Editing a nanobody against cytosine deaminase

The target was cytosine deaminase from Jeotgalibaca dankookensis, possibly only one domain of it, and the binder was a nanobody (VHH). All structures and binding effects described here were computed, and none was measured.

Target sequence: MTNILIRNAHLKDEQPTTDIKISGSKIIEIGNNLVNDNDALEIDAEGNVVLPTFIESHIHPDKAFLEERKPNVSGTLAEALKNTAELKAKYTYDDVFSRAQRLIKWSIRNGTTIMRAIPDVDPFEETLGVRVLVDLREKYKDLLDMQICAFPQEGIVRHPEVYDMMEESIKMGADIVGGCPYSEDSIEDTKKHIEMVFCFGSKI

Starting nanobody: EVQLVESGGGLVQAGESLRLSCAASGSDISNDNVGWYRQPPGKQREGVAAIVARDIILYAESVKGRFAISKANAKNTVYLQMNSLRPEDTAVYYCKVVKDGVNYWGQGTQVTVSS

Here is the predicted structure of the unmutated complex.
Amino acid sequence: MTNILIRNAHLKDEQPTTDIKISGSKIIEIGNNLVNDNDALEIDAEGNVVLPTFIESHIHPDKAFLEERKPNVSGTLAEALKNTAELKAKYTYDDVFSRAQRLIKWSIRNGTTIMRAIPDVDPFEETLGVRVLVDLREKYKDLLDMQICAFPQEGIVRHPEVYDMMEESIKMGADIVGGCPYSEDSIEDTKKHIEMVFCFGSKI
Amino acid sequence: EVQLVESGGGLVQAGESLRLSCAASGSDISNDNVGWYRQPPGKQREGVAAIVARDIILYAESVKGRFAISKANAKNTVYLQMNSLRPEDTAVYYCKVVKDGVNYWGQGTQVTVSS
Repeated sequence: MTNILIRNAHLKDEQPTTDIKISGSKIIEIGNNLVNDNDALEIDAEGNVVLPTFIESHIHPDKAFLEERKPNVSGTLAEALKNTAELKAKYTYDDVFSRAQRLIKWSIRNGTTIMRAIPDVDPFEETLGVRVLVDLREKYKDLLDMQICAFPQEGIVRHPEVYDMMEESIKMGADIVGGCPYSEDSIEDTKKHIEMVFCFGSKI
Repeated sequence: EVQLVESGGGLVQAGESLRLSCAASGSDISNDNVGWYRQPPGKQREGVAAIVARDIILYAESVKGRFAISKANAKNTVYLQMNSLRPEDTAVYYCKVVKDGVNYWGQGTQVTVSS
């Protein structure tokens, strides 16, 4: 368990700097000239702003940086849709892993410590995004708390194979089940979609 | 261990019907998710129909109203009734069962629909 003493942190406008004493995962004291009596690692904030870390509540690491692989030369929606379909058909574990990892490292470097990652679960990518993100969550668990939300982007009722993929995603380690009921083909199928999402949620 | 054997495929003309059967052995599948998949020539395998969560029936939009999935638990068998067949229904059809988180697949049966 690491103890940290932050010196000279600027927490509030128009107030002098202060020290912050941290024991493990808890702030245990805020005050001036705190004594390092617990072998804490000292960090001098040098009068800079010290803030709580950031929460990324909605991000798609499985889709990260796709435009770098196939730029949209015309700038049109039609080309964007075509490029996405072509790239999704070629997803591999290594490709998704490298792109998602790059995004995760960028997020950590910029101060994010909690992330809700929302991989697609559909006939094109299947459970690949979930599998990659479960592996990356383990790899970066000391730096980032990642919640994985299995997201049925293309619907479930209209794509019968997706139901089993959603169950598989939960077994693999997805924490949260998302829904995309507007992707279904009718109001009745939307109702079925919602019922199935609740069913998946009861298994978590 | 579940072993799955599909049967009932063949060559038919557009507008005709076929009934596929998937006989399961080695374990009872009454409470398992079951489904039919197909792989058209040169395309990836796609879902056709499923019975999930014991009794929820799902169909791909391209087959809704034409195909009917059913099961006979006493015979440990899953069926796909395929009516009003079209050339685009031409594919190898596979049965799938999910038991205890493990996917079991049959060997597939060819369905060819000529115009």

Residues are numbered sequentially along each chain, not by an antibody scheme. The starting design sat against a largely helical surface of the target. Its Asn33 in CDR1 hydrogen-bonded to the target's Asp164 and Glu167, while in CDR3, Lys96 formed a salt bridge with Asp164 and Val98 rested against the same residue. In CDR2, Val52 lay against the target's Tyr163, Leu58 met Val157, Pro160 and Met196, and the backbone of Ile57 hydrogen-bonded to Lys192.

The framework took part too. The binder's Tyr37 and the backbone of Gly47 met the target's Glu161, Lys64 paired with Asp189, and Glu61 lay near the like-charged Asp185. Each variant was made from the best design so far, called the baseline, and compared with it.

1. A50M lengthened the binder's Ala50, a CDR2 residue that only grazed the target's Pro160. The variant was predicted to bind less tightly than the baseline and was set aside. Met50 did pack against Pro160, but the whole binder shifted. Its Tyr37 and Gly47 lost their contacts with the target's Glu161, Tyr37 moved to Asp164, and Asn33 traded its hydrogen bond with Asp164 for one with Tyr163. The longer side chain probably did not fit without unseating its neighbors.

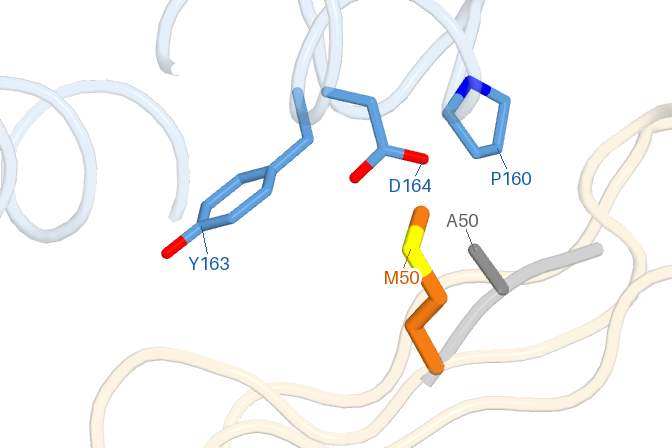
A50M beside the target's Pro160, Tyr163 and Asp164, with the old side chain in gray, the new one in orange and target residues in blue. Only one of the repeated predictions is pictured each time, with dashes for its possible hydrogen bonds; the text goes by what most predictions agree on, which may be fewer bonds.

2. V98I added a carbon to the binder's Val98, which rested against the target's Asp164 from CDR3. The computed verdict was a severely impaired binder, and the edit was dropped. No reliable binding arrangement emerged, so there were no new contacts to inspect. There may have been little room for extra hydrophobic bulk beside the target's carboxylate.

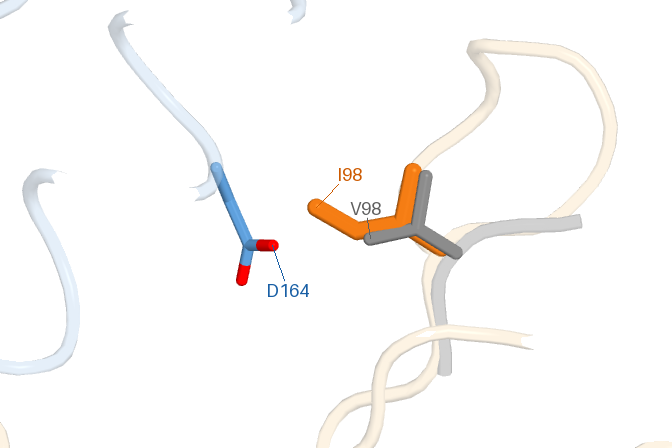
V98I next to the target's Asp164.

3. A53N/L58I altered the binder's CDR2 at Ala53, which only brushed the target's Tyr163, and at Leu58, which lay against Val157, Pro160 and Met196. The variant was predicted to underperform the baseline by a wide margin, and neither edit was kept. It could not be placed on the target with confidence. Isoleucine branches closer to the backbone than leucine and may have fitted this hydrophobic patch poorly, but Asn53 could also have been responsible.

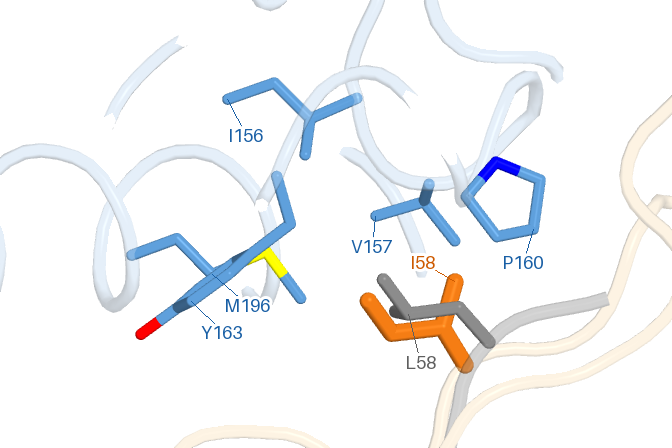
L58I among the target's Ile156, Val157, Pro160, Tyr163 and Met196.

4. N33D exchanged amide for acid at the binder's Asn33, the CDR1 residue that hydrogen-bonded to the target's Asp164 and Glu167. The modelled association was far weaker than in the baseline, with no dependable placement, so Asn33 stayed. Aspartate has nearly the shape of asparagine, but it lacks the amide's hydrogen-bond donor and carries a negative charge. Repulsion from the target's acids was the likely problem.

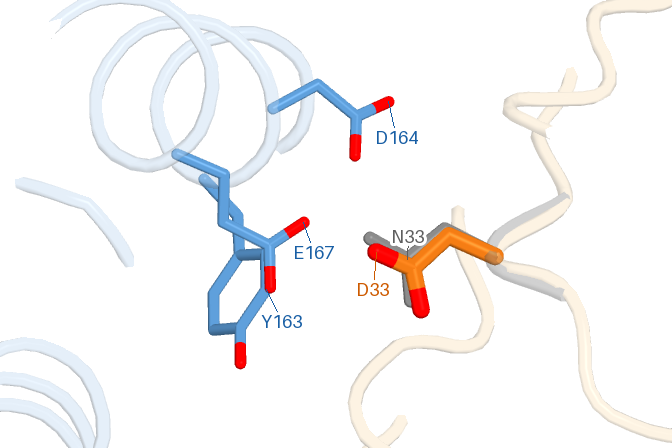
N33D, laid onto the earlier design's pose, with the target's Tyr163, Asp164 and Glu167.

5. N103Y put an aromatic ring in place of the binder's Asn103, a CDR3 residue that scarcely reached the target's Glu168. Predicted affinity went up, and this variant became the baseline. Tyr103 lay against the target's Asp164 and hydrogen-bonded both to that residue's backbone and to Glu168. The larger side chain probably bridged a gap that asparagine had left open, covering more surface without bringing negative charge to an acidic helix.

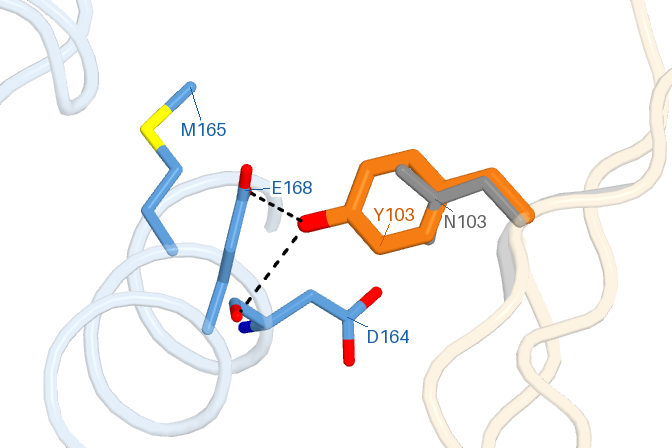
N103Y with the target's Asp164, Met165 and Glu168.

6. A53M/V98T changed the binder's Ala53 in CDR2, in marginal contact with the target's Tyr163, and Val98 in CDR3, which rested on Asp164. The computed verdict was improved binding, and both edits entered the baseline. Met53 reached the target's Glu195, Met196 and Cys199, whereas Thr98 only skimmed Glu167. Elsewhere, the binder's Ile56 settled against Lys192 and Glu195, Tyr103 gained packing against Glu168, and Asn33 lost its hydrogen bonds to Asp164 and Glu167. Methionine's reach onto a partly hydrophobic helix face was a plausible source of the gain, although the polar, valine-sized threonine may also have suited its acidic surroundings.

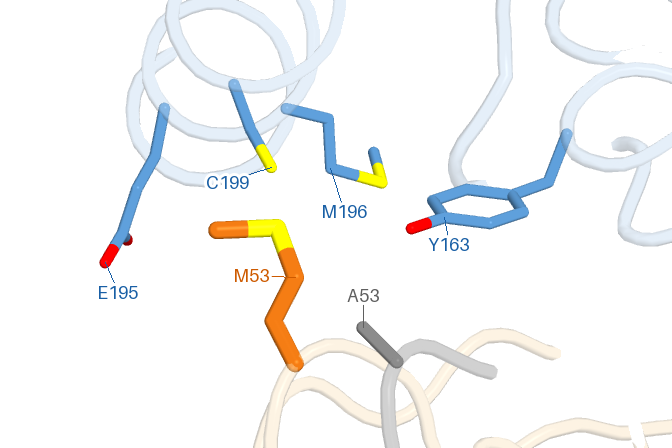
A53M with the target's Tyr163, Glu195, Met196 and Cys199.

7. L58S/Y103D replaced the binder's Leu58 in CDR2 and Tyr103 in CDR3. Leu58 by now touched the target's Val157, Pro160, Tyr163 and Met196, while Tyr103 lay against Asp164 and Glu168 and hydrogen-bonded to Glu167 and the Asp164 backbone. The variant was predicted to bind far less tightly than the baseline and was discarded. No convincing complex was found. Serine would leave the hydrophobic patch largely uncovered, and aspartate would face a cluster of like charges, so either edit might have been enough.

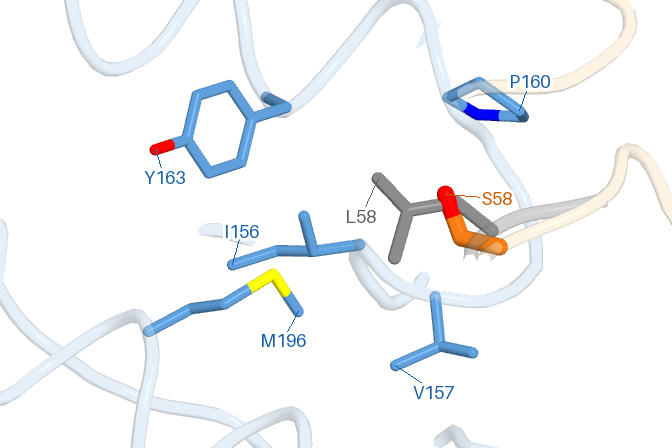
L58S, laid onto the earlier design's pose, with the target's Ile156, Val157, Pro160, Tyr163 and Met196.

8. G101E/Y103R placed opposite charges in the binder's CDR3, where the backbone of Gly101 hydrogen-bonded to the target's Lys171 and Tyr103 met Asp164, Glu167 and Glu168. The result was modelled as an impaired binder, and the baseline stood. Glu101 leaned on Lys171 without a salt bridge or the former backbone bond. Arg103 kept the packing and backbone hydrogen bond with Asp164 and formed salt bridges with Asp164 and Glu167. These favorable-looking contacts did not explain the loss. The cost of removing water from charged groups may have offset them, but the two edits could not be judged separately.

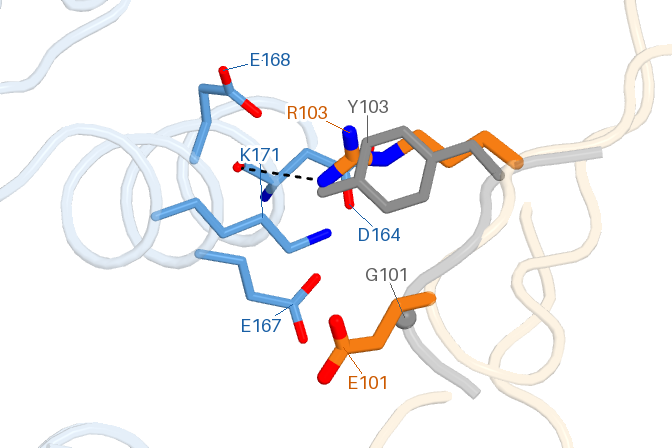
G101E/Y103R with the target's Asp164, Glu167, Glu168 and Lys171.

9. M53T shortened the binder's Met53, which extended from CDR2 to the target's Glu195, Met196 and Cys199. In the prediction, the variant underperformed the baseline, so methionine was retained. Thr53 hydrogen-bonded to the target's Tyr163 and the binder's Asn33 regained its bond to Glu167, but the methionine's packing was gone. The binder's Ile56 also lost its contact with Lys192, and Tyr103 its packing against Glu168. As a single edit, this suggested that a long nonpolar side chain was worth more at position 53 than a short hydrogen-bonding one.

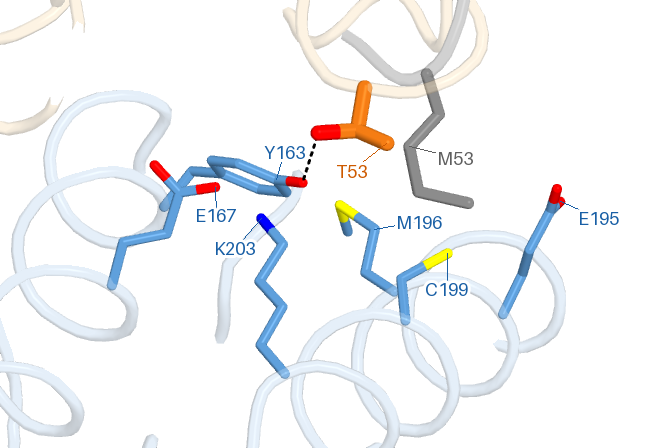
M53T with the target's Tyr163, Glu167, Glu195, Met196, Cys199 and Lys203.

10. Y103W enlarged the ring of the binder's Tyr103, which lay along the target's Asp164 and Glu168 with hydrogen bonds to Glu167 and the Asp164 backbone. The association was predicted to be about as strong as in the baseline, and tyrosine stayed. Trp103 kept only the packing against Asp164, and the binder's Ile57 lost its backbone bond to Lys192. Aromatic coverage of Asp164 therefore seemed to matter more than tyrosine's particular hydrogen bonds.

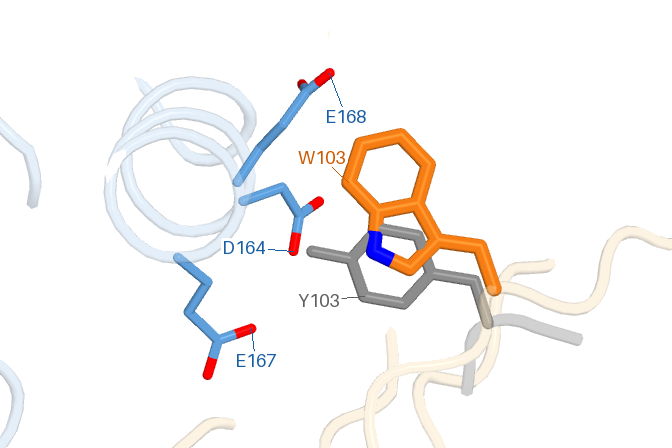
Y103W with the target's Asp164, Glu167 and Glu168.

11. L58D introduced an acid at the binder's Leu58, the CDR2 residue nestled among the target's Val157, Pro160, Tyr163 and Met196. Computed affinity fell steeply, the complex could not be modelled reliably, and the edit was rejected. Burying a carboxylate against a nonpolar surface costs it its water and offers little in return. With no second edit to share the blame, this was the clearest sign that the patch favored a hydrophobic partner.

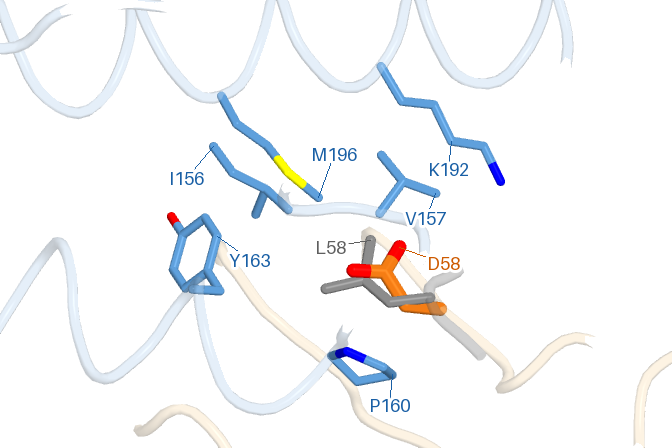
L58D among the target's Ile156, Val157, Pro160, Tyr163, Lys192 and Met196.

12. K96E reversed the charge of the binder's Lys96, the CDR3 residue salt-bridged to the target's Asp164. The predicted verdict was greatly reduced binding, and lysine was kept. The variant found no trustworthy position on the target. The edit presumably both removed the salt bridge and set one carboxylate against another.

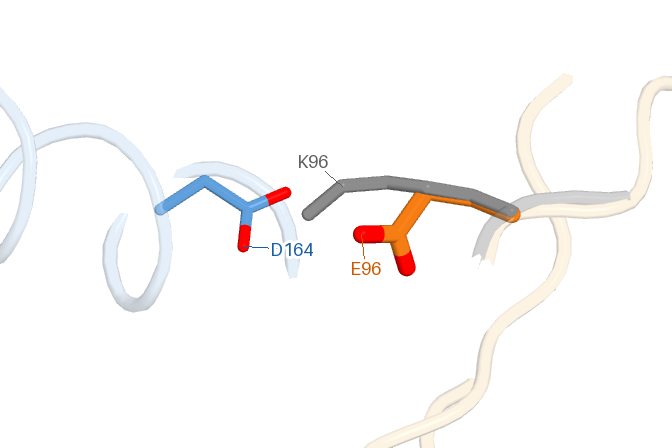
K96E, laid onto the earlier design's pose, beside the target's Asp164.

13. V52A/K96T trimmed the binder's Val52, which lay against the target's Tyr163 from CDR2, and Lys96, the CDR3 partner of Asp164. The variant was expected to bind far less tightly than the baseline and was not carried forward. Again no credible complex emerged. Threonine could not supply the salt bridge, consistent with a need for positive charge at position 96, but alanine would also offer less surface to Tyr163. The loss could not be assigned to either edit alone.

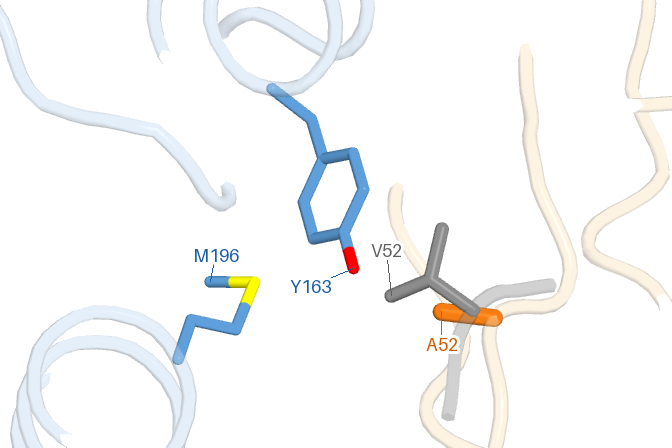
V52A, laid onto the earlier design's pose, with the target's Tyr163 and Met196.

14. Y59I exchanged an aromatic side chain for a branched aliphatic one at the binder's Tyr59, a CDR2 residue whose backbone hydrogen-bonded to that of the target's Val157. The variant was computed to be an improved binder and became the baseline. Ile59 kept the same backbone bond, while the binder's Tyr103 lost its packing against Glu168, so the contacts did not account for the gain. One possibility was that isoleucine, which favors extended strands, steadied the backbone in the shape needed for pairing.

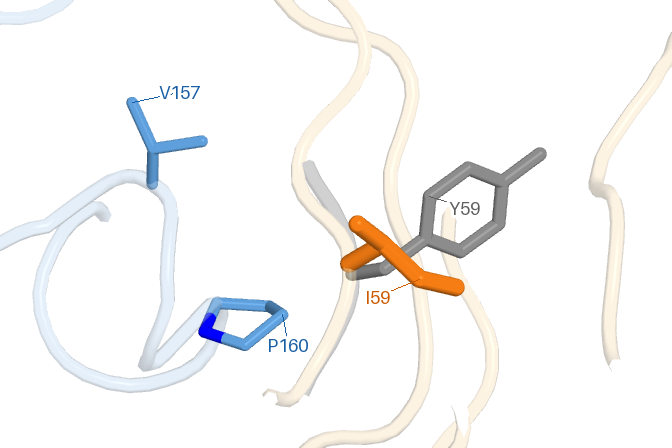
Y59I with the target's Val157 and Pro160.

15. G101S added a small polar side chain to the binder's Gly101, whose backbone hydrogen-bonded from CDR3 to the target's Lys171. The variant was predicted to perform much like the baseline, and glycine was left in place. Ser101 made only glancing contact with Lys171, without the backbone bond. That bond apparently contributed little, and the position tolerated a small substitution.

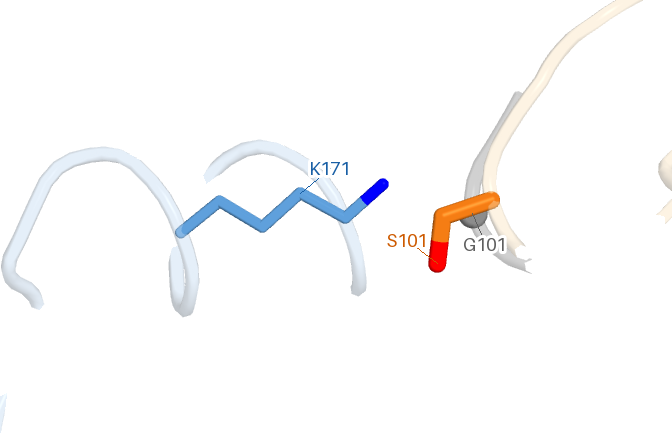
G101S beside the target's Lys171.

The best design overall was variant 14, which carried A53M/Y59I/V98T/N103Y. It was predicted to bind far better than the starting nanobody, and its interface was modelled with confidence.

Final nanobody: EVQLVESGGGLVQAGESLRLSCAASGSDISNDNVGWYRQPPGKQREGVAAIVMRDIILIAESVKGRFAISKANAKNTVYLQMNSLRPEDTAVYYCKVTKDGVYYWGQGTQVTVSS

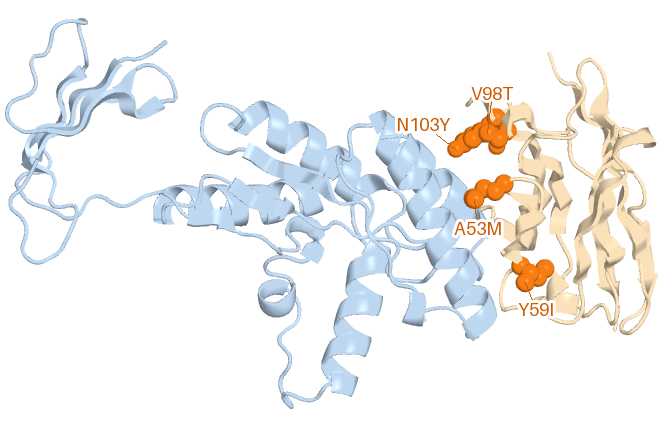
The whole final complex, with the target in pale blue, the binder in pale orange and the side chains that differ from the start as orange spheres.

Against this target, the predictions favored hydrophobic side chains in CDR2. The binder's Leu58 covered the target's Val157, Pro160, Tyr163 and Met196, and every variant that replaced it fared far worse. A long, nonpolar Met53 extended the contact to Glu195, Met196 and Cys199, flanked by Val52 and Ile56. Isoleucine was preferred to tyrosine at position 59, where the backbone paired with the target's Val157.

At the target's acidic helix, the predictions favored a positively charged Lys96 opposite Asp164 and an aromatic residue, tyrosine or tryptophan, at binder position 103. In the final model, the framework added support that no variant tested: the binder's Tyr37 met Glu161 and Asp164, Gly47 bonded to Glu161, Glu61 paired with Arg158, and Lys64 with Asp189.

The predictions argued against acids at binder positions 33, 58 and 96, and against extra bulk at positions 50 and 98, where alanine and a valine-sized residue sufficed. Acids at positions 101 and 103 were also suspect, though each was tried only alongside another edit. New hydrogen bonds or salt bridges did not guarantee a predicted gain, especially when existing packing was given up to make them.